The target is a DUF951 domain-containing protein from a Chloroflexota bacterium.

Target sequence: MPHESRKDRRRDLPKDRPKDREVVPFEVGDTVVLRKPHPCGSSEWKVYRIGADIGLLCSGCRRRVMLERPIVQRRMKSRTPVKS

Starting binder sequence: PIRYSEADKRRIVREVRREMPRDFSEETRRNWARIMRRAEEYGLTPDEAINVIHDFWLLQDDYEERGLSVDEEIERMARRWERARNQ

Co-folded model of the target and the binder:
């Protein structure tokens, strides 16, 4: 029954990993701490751009990085909302 | 397309050497050359090329864990920076 191997969307789908399932409501100005420190020694980043990609400005230096949203969500340790 | 002068290339390497861990392999240097070439192809400034090298540093573990192609990921990084500037 080859139809069974064609992704039966009704049963036994792999469970999402918690980190990958959550939609994080990033906002410009949020502070994000990543697991891997930037070479300057800082792990703290300020969100400067939102979208499918998240732009992060290193708090310890002037370097900017542009990471895909799922990667930021997998790699961050914490987020401090700018309005909280 | 932007073409980096030899001075641009030397500046990129100098700044990256200053900012990155000092102990890097031949493979790492090769990857920096790949990044500079791809960034040039996508019209990125030298500063943006340096930013892509920092993207690579942060993401290396992620795509190694996922078994992804280094060349494809470098292209994706360069395209993200190009896209961001055009929006």
């Amino acid at each position: 029954m080859p139809h069974e191997s064609r992704k039966d969307r009704r049963r036994d789908l792999p469970k999402d990993r918690p980190k990958d399932r959550e939609v994080v409501p990033f906002e410009v100005g949020d502070t994000v701490v990543l697991r891997k420190p930037h070479p300057c020694g800082s792990s703290e980043w300020k969100v400067y751009r939102i979208g499918a990609d998240i732009g992060l400005l290193c708090s310890g230096c002037r370097r900017r990085v542009m990471l895909e949203r799922p990667i930021v969500q997998r790699r961050m340790k914490s987020r401090t909302p700018v309005k909280s | 397309p932007i073409r980096y002068s030899e001075a641009d290339k030397r500046r990129i390497v100098r700044e990256v050497r200053r900012e990155m861990p000092r102990d890097f392999s031949e493979e790492t240097r090769r990857n920096w050359a790949r990044i500079m070439r791809r960034a040039e192809e996508y019209g990125l400034t030298p500063d943006e090329a340096i930013n892509v090298i920092h993207d690579f540093w942060l993401l290396q573990d992620d795509y190694e864990e996922r078994g992804l192609s280094v060349d494809e990921e470098i292209e994706r990084m360069a395209r993200r920076w190009e896209r961001a500037r055009n929006q």

All structures and changes in binding here come from computation, not measurement.

The first candidate makes the substitutions E15K, L58D and A84I in the starting binder, our initial template. Glu15 grazes target Arg63, Leu58 rests on target Trp45 and Val65, and Ala84 on target Arg49. Computed binding goes down. Lys15 puts like charge beside Arg63 and Asp58 abandons the hydrophobic patch, either of which could outweigh Ile84 reaching target Met66.

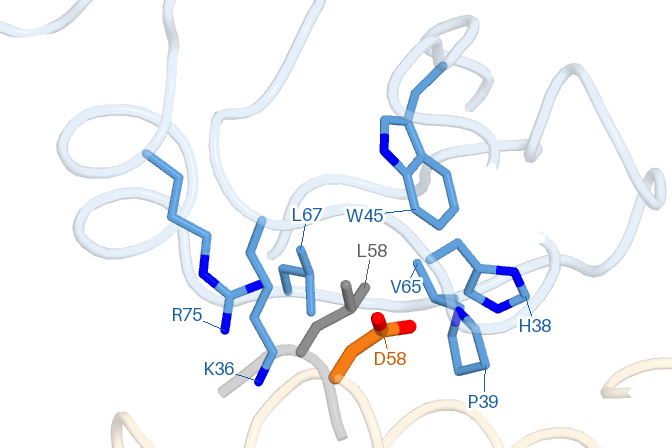
L58D near target Trp45 and Val65, with the old side chain gray, the new one orange and target residues blue. These views use one predicted model apiece and draw its polar contacts as dashes; the description keeps to bonds found in a majority of the models.

Next come L59I, E65W and R66D. Leu59 touches target Leu67 and Ile71, Glu65 pairs with target Arg75, and Arg66 lies near the like-charged target Arg74. This candidate is less likely to bind, by the model. Ile59 keeps only Ile71, and neither Trp65 nor Asp66 holds a contact, so the lost salt bridge may be to blame.

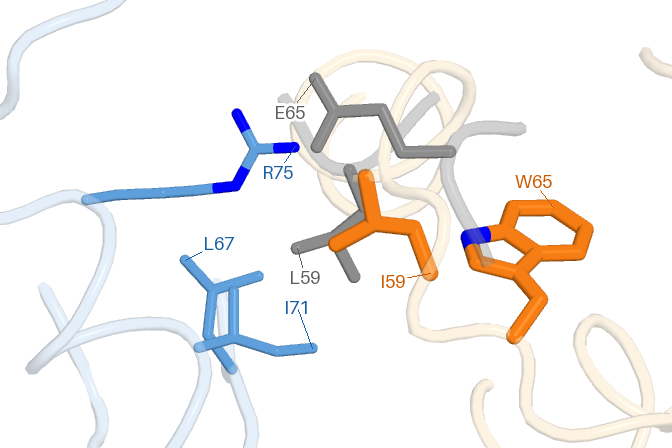
L59I and E65W with target Leu67, Ile71 and Arg75.

V52A and R80M change a valine with no stable target contact and an arginine that lies against target Asp53, Met66 and Glu68. The pair is predicted to be strongly deleterious. Met80 still touches Asp53 and Met66 but loses a backbone hydrogen bond to Met66 and a salt bridge to Glu68. These local changes need not explain so large a drop.

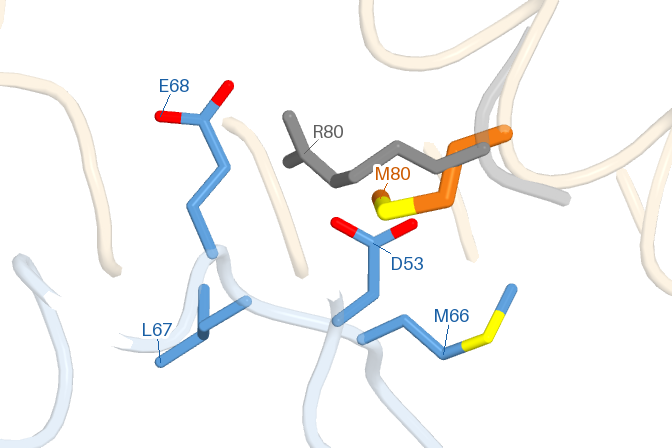
R80M among target Asp53, Met66, Leu67 and Glu68.

R80M is also tried with W57Y and L59A. Trp57 sits against target Lys36 and Pro39, while Leu59 and Arg80 have the contacts described above. Computed binding goes up, and this becomes the template. Tyr57 preserves the tryptophan's contacts, and Ala59 only brushes the target, but binder Asp62 and Tyr63 now reach target Ile71. A smaller residue at 59 may let the helix settle closer. Met80 is evidently tolerated in this setting, though no substitution can be credited alone.

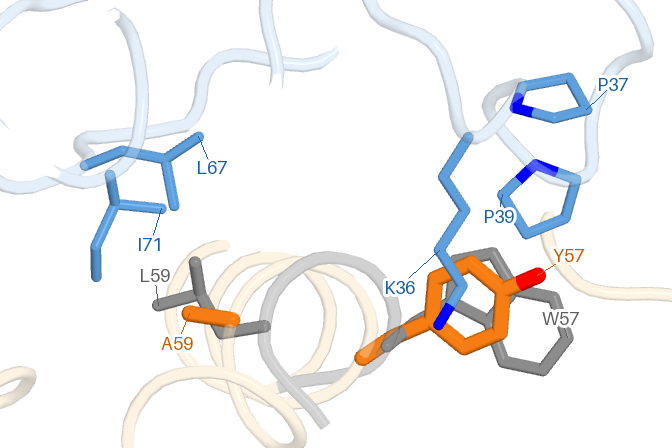
W57Y and L59A with target Lys36, Pro39, Leu67 and Ile71.

M20F and G43D alter two binder loop residues: Met20 leans on target Pro39, and Gly43 has no lasting contact. The model finds this candidate more likely to bind, so it is the new template. Phe20 stays on Pro39, Asp43 stays off the target, and binder Tyr57 gains a hydrogen bond to the backbone of target Pro37. Aromatic rings stack well on proline, which may help, although Asp43 could contribute indirectly.

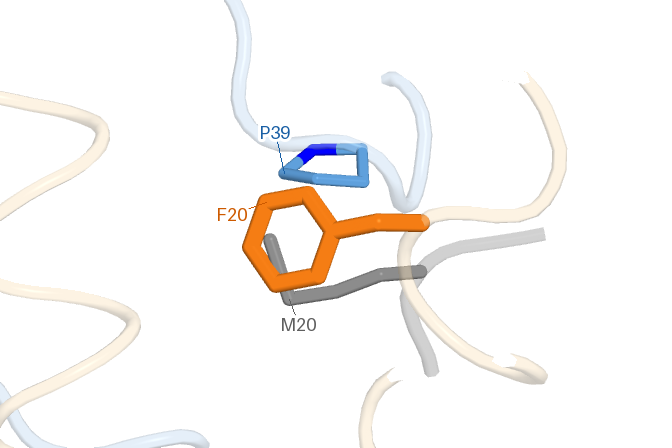
M20F beside target Pro39.

In L58M, D62N and R66A, the leucine being replaced covers target Leu34, Trp45, Val65 and Leu67. Asp62 touches target Ile71 and Arg75 and pairs with Arg74, which binder Arg66 also adjoins. The predicted effect is deleterious. Met58 trades Leu34 and Val65 for target Lys36 and His38, Asn62 swaps the salt bridge for a hydrogen bond to Arg75, and Ala66 makes no contact. Poorer hydrophobic fit and the missing negative charge are both plausible costs.

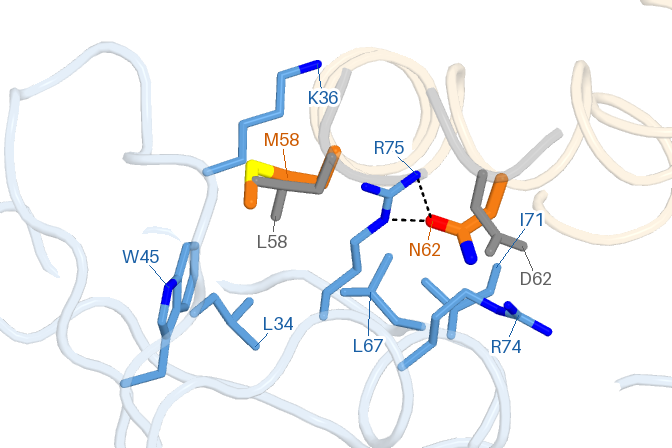
L58M and D62N with target Leu34, Trp45, Leu67, Arg74 and Arg75.

L58G and M80N replace the same leucine and the methionine lying on target Asp53 and Met66. Computed binding falls sharply. Gly58 makes only a backbone hydrogen bond to target Arg75, and Asn80 one to Asp53. These probably cannot repay the lost nonpolar packing, and glycine may also destabilize the helix.

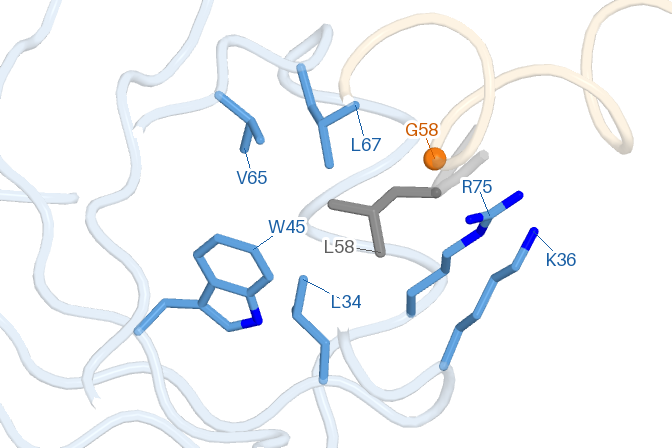
L58G with target Leu34, Trp45, Val65, Leu67 and Arg75.

Another candidate combines H54F, D61Q and D62Q. His54 hydrogen-bonds to target His38 and touches Arg63, while Asp61 and Asp62 pair with target Lys36 and Arg74. By the model, it is far less likely to bind. No reliable bound arrangement emerges, so new contacts cannot be read. Removing the histidine's hydrogen bond along with acids facing a basic surface is a likely cause.

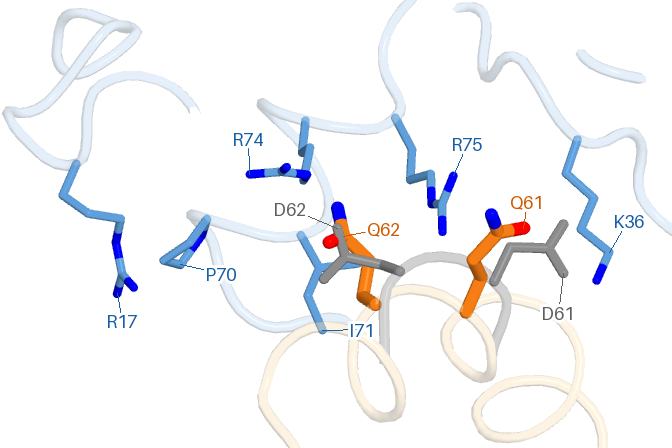
D61Q and D62Q near target Lys36, Ile71, Arg74 and Arg75.

E15S, on its own, changes the glutamate that just reaches target Arg63. It is predicted to be neutral, and the template stays. Ser15 is equally peripheral, suggesting that negative charge here adds little.

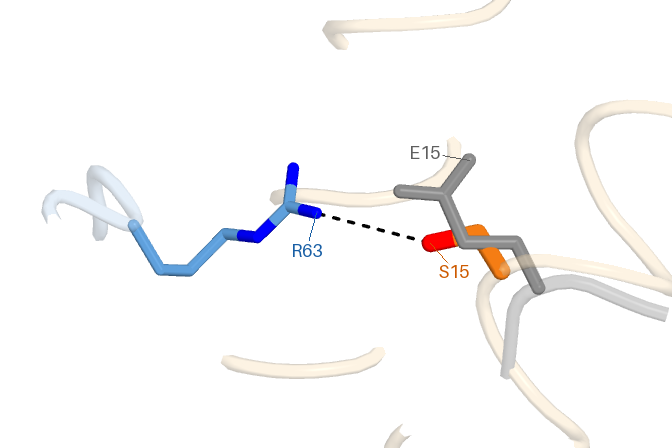
E15S near target Arg63.

With N51E and A59L, the residues replaced are an asparagine hydrogen-bonded to target Arg63 and an alanine now touching target Ile71. Computed binding drops a long way. Glu51 lies against target Arg64 without forming a salt bridge, and Leu59 regains target Leu67, while binder Arg83 loses its pairing with target Asp53. The missing hydrogen bond or renewed bulk at 59 may disturb how the binder sits.

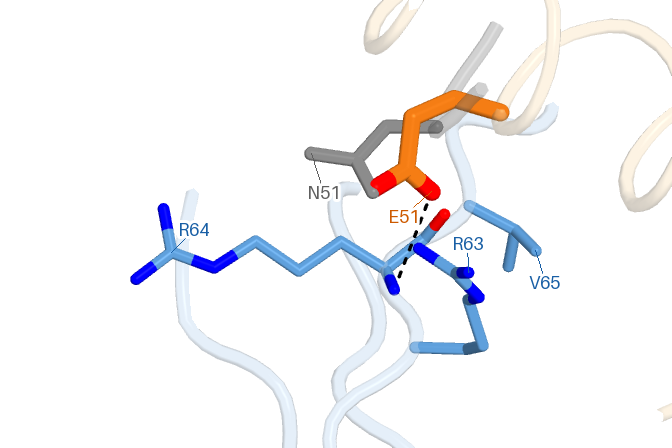
N51E with target Arg63, Arg64 and Val65.

D61E lengthens the acid that pairs with target Lys36. Computed binding is essentially unchanged, and the substitution is not kept. Glu61 retains the salt bridge, adding packing on Lys36 and a backbone hydrogen bond to target Arg75. Either acid seems to serve.

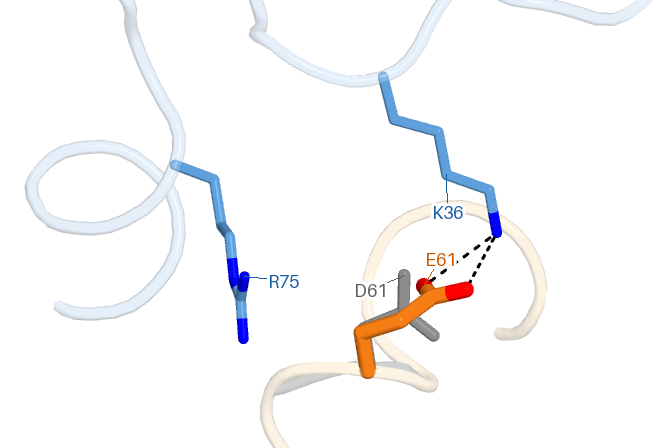
D61E with target Lys36 and Arg75.

W32Q, D55S and R66M follow. Trp32 has no steady partner on the target, Asp55 rests on target Val65 and Met66 and bonds to the latter's backbone, and Arg66 adjoins target Arg74. The set is predicted to be deleterious. Ser55 keeps the hydrogen bond but not the packing, and the other new residues make no contact. Binder Leu58 also slips off target Leu34 and Leu67, hinting at a looser core, though losing Trp32 might affect the binder's own fold.

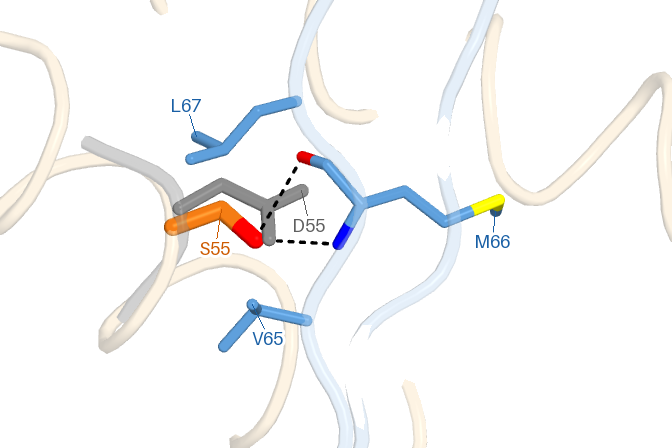
D55S with target Val65, Met66 and Leu67.

G67E and R83W replace a loop glycine that makes no target contact and the arginine paired with target Asp53. The model rates binding as much less likely. Trp83 lies on target Arg49 instead, and binder Arg76 picks up Asp53. Glu67 contacts nothing on the target, so the cost may be the original salt bridge or a turn that needs glycine's flexibility.

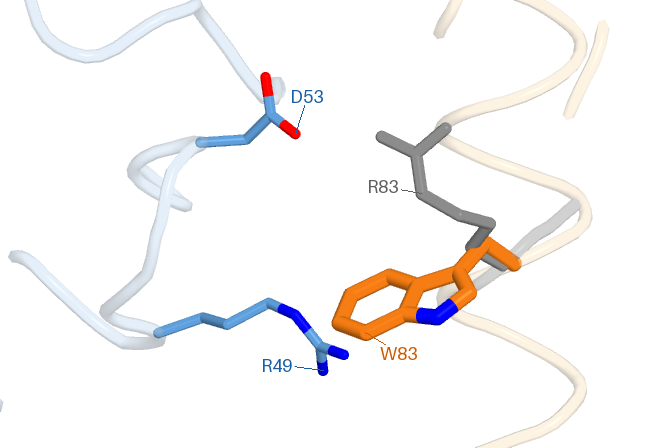
R83W with target Arg49 and Asp53.

N51E is now combined with D61R and L68Y. Asn51 bonds to target Arg63, Asp61 pairs with target Lys36, and Leu68 has no persistent target contact. The prediction is strongly deleterious. The model cannot place this binder with confidence. Arg61 would face a like charge on Lys36, and N51E appears in a second steep decline, but neither is tested alone.

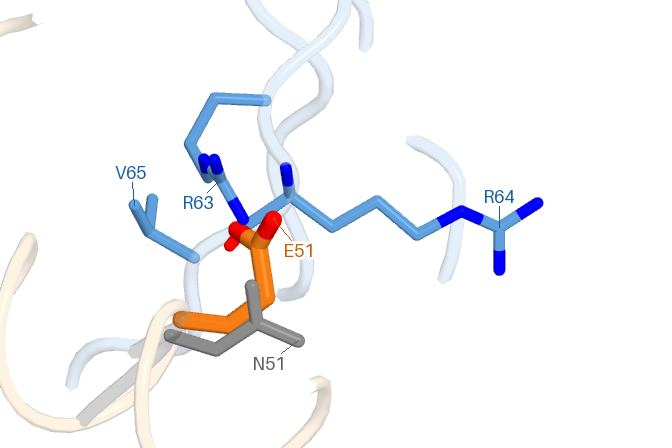
N51E with target Arg63, Arg64 and Val65, the candidate overlaid on the template's pose.

E19V, Y57W and E65R change the salt-bridge partners of target Arg63 and Arg75, plus the tyrosine on target Lys36, Pro37 and Pro39. Computed binding declines. Val19 moves onto target Pro39 and Cys40, and Trp57 spreads to target His38 but loses the hydrogen bond to Pro37. Arg65 sits near target Arg74, so less favorable charge pairing probably outweighs the added packing.

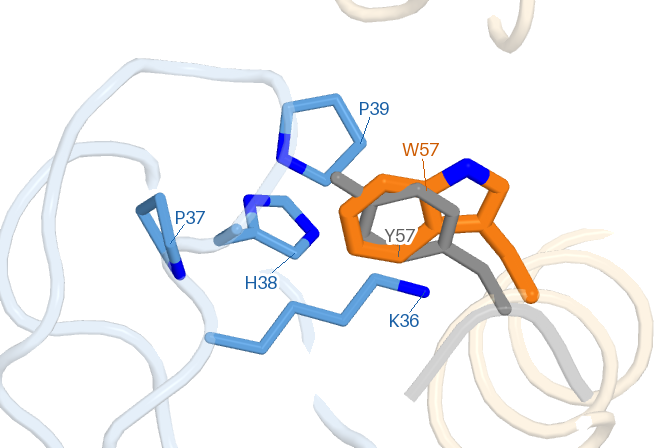
Y57W with target Lys36, Pro37, His38 and Pro39.

For R76W and A84I, the old residues are an arginine paired with target Glu68 and an alanine on target Met66. This candidate is much less likely to bind, by the model. Trp76 hardly reaches Glu68, Ile84 adds target Arg49, and binder Asp61 loses target Lys36. Broken salt bridges are a likely reason, though Ile84 may share the blame.

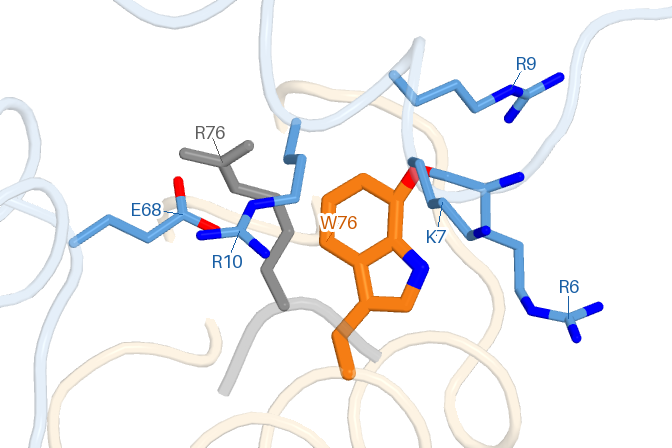
R76W with target Glu68, Arg6, Lys7, Arg9 and Arg10.

V52A is tested alone, again at a valine with no stable target contact. It is predicted to be beneficial and is kept. Ala52 stays off the target too, while binder Tyr63 and Arg76 engage target Glu68 more fully and some other contacts fade. The effect is presumably indirect, perhaps through helix stability or internal packing. V52A and R80M fared badly together in the starting binder, so their effect appears to depend on the surrounding sequence.

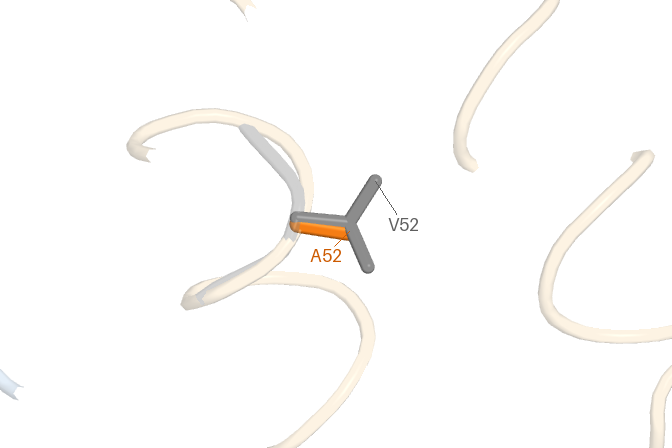
V52A, with no target residue close enough to draw.

This last template is the best design overall. It carries M20F, G43D, V52A, W57Y, L59A and R80M, has a confidently modelled interface, and is predicted to be far more likely to bind than the start.

Final binder sequence: PIRYSEADKRRIVREVRREFPRDFSEETRRNWARIMRRAEEYDLTPDEAINAIHDFYLAQDDYEERGLSVDEEIERMARMWERARNQ

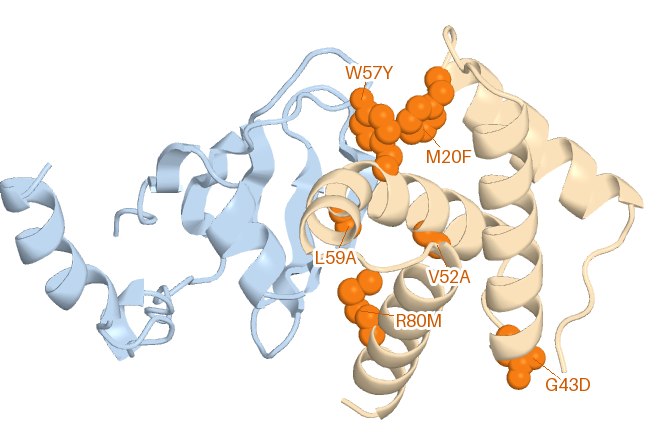
The final complex, with the target pale blue, the binder pale orange and side chains that differ from the start as orange spheres.

For this target, the predictions favor a hydrophobic center ringed by matched charges, mostly on the binder's third and fourth helices. The center is binder Leu58 on target Trp45, Val65 and Leu67, flanked by Asp55 and Met80 on target Met66. Aromatic residues at binder 20 and 57 suit target Pro39, and alanine is favored at 52 and, in combination, at 59. Binder Asn51 and His54 supply hydrogen bonds to target Arg63 and His38.

Around the rim, the model favors acids at binder 19, 61, 62 and 65, facing target Arg63, Lys36, Arg74 and Arg75 respectively, and arginines at binder 76 and 83, facing target Glu68 and Asp53. It disfavors candidates that replace Leu58, put glutamate at 51, neutralize or reverse those rim charges, or swap them for tryptophan. Most of these preferences come from grouped substitutions, so they are firmer as a pattern than at any single position.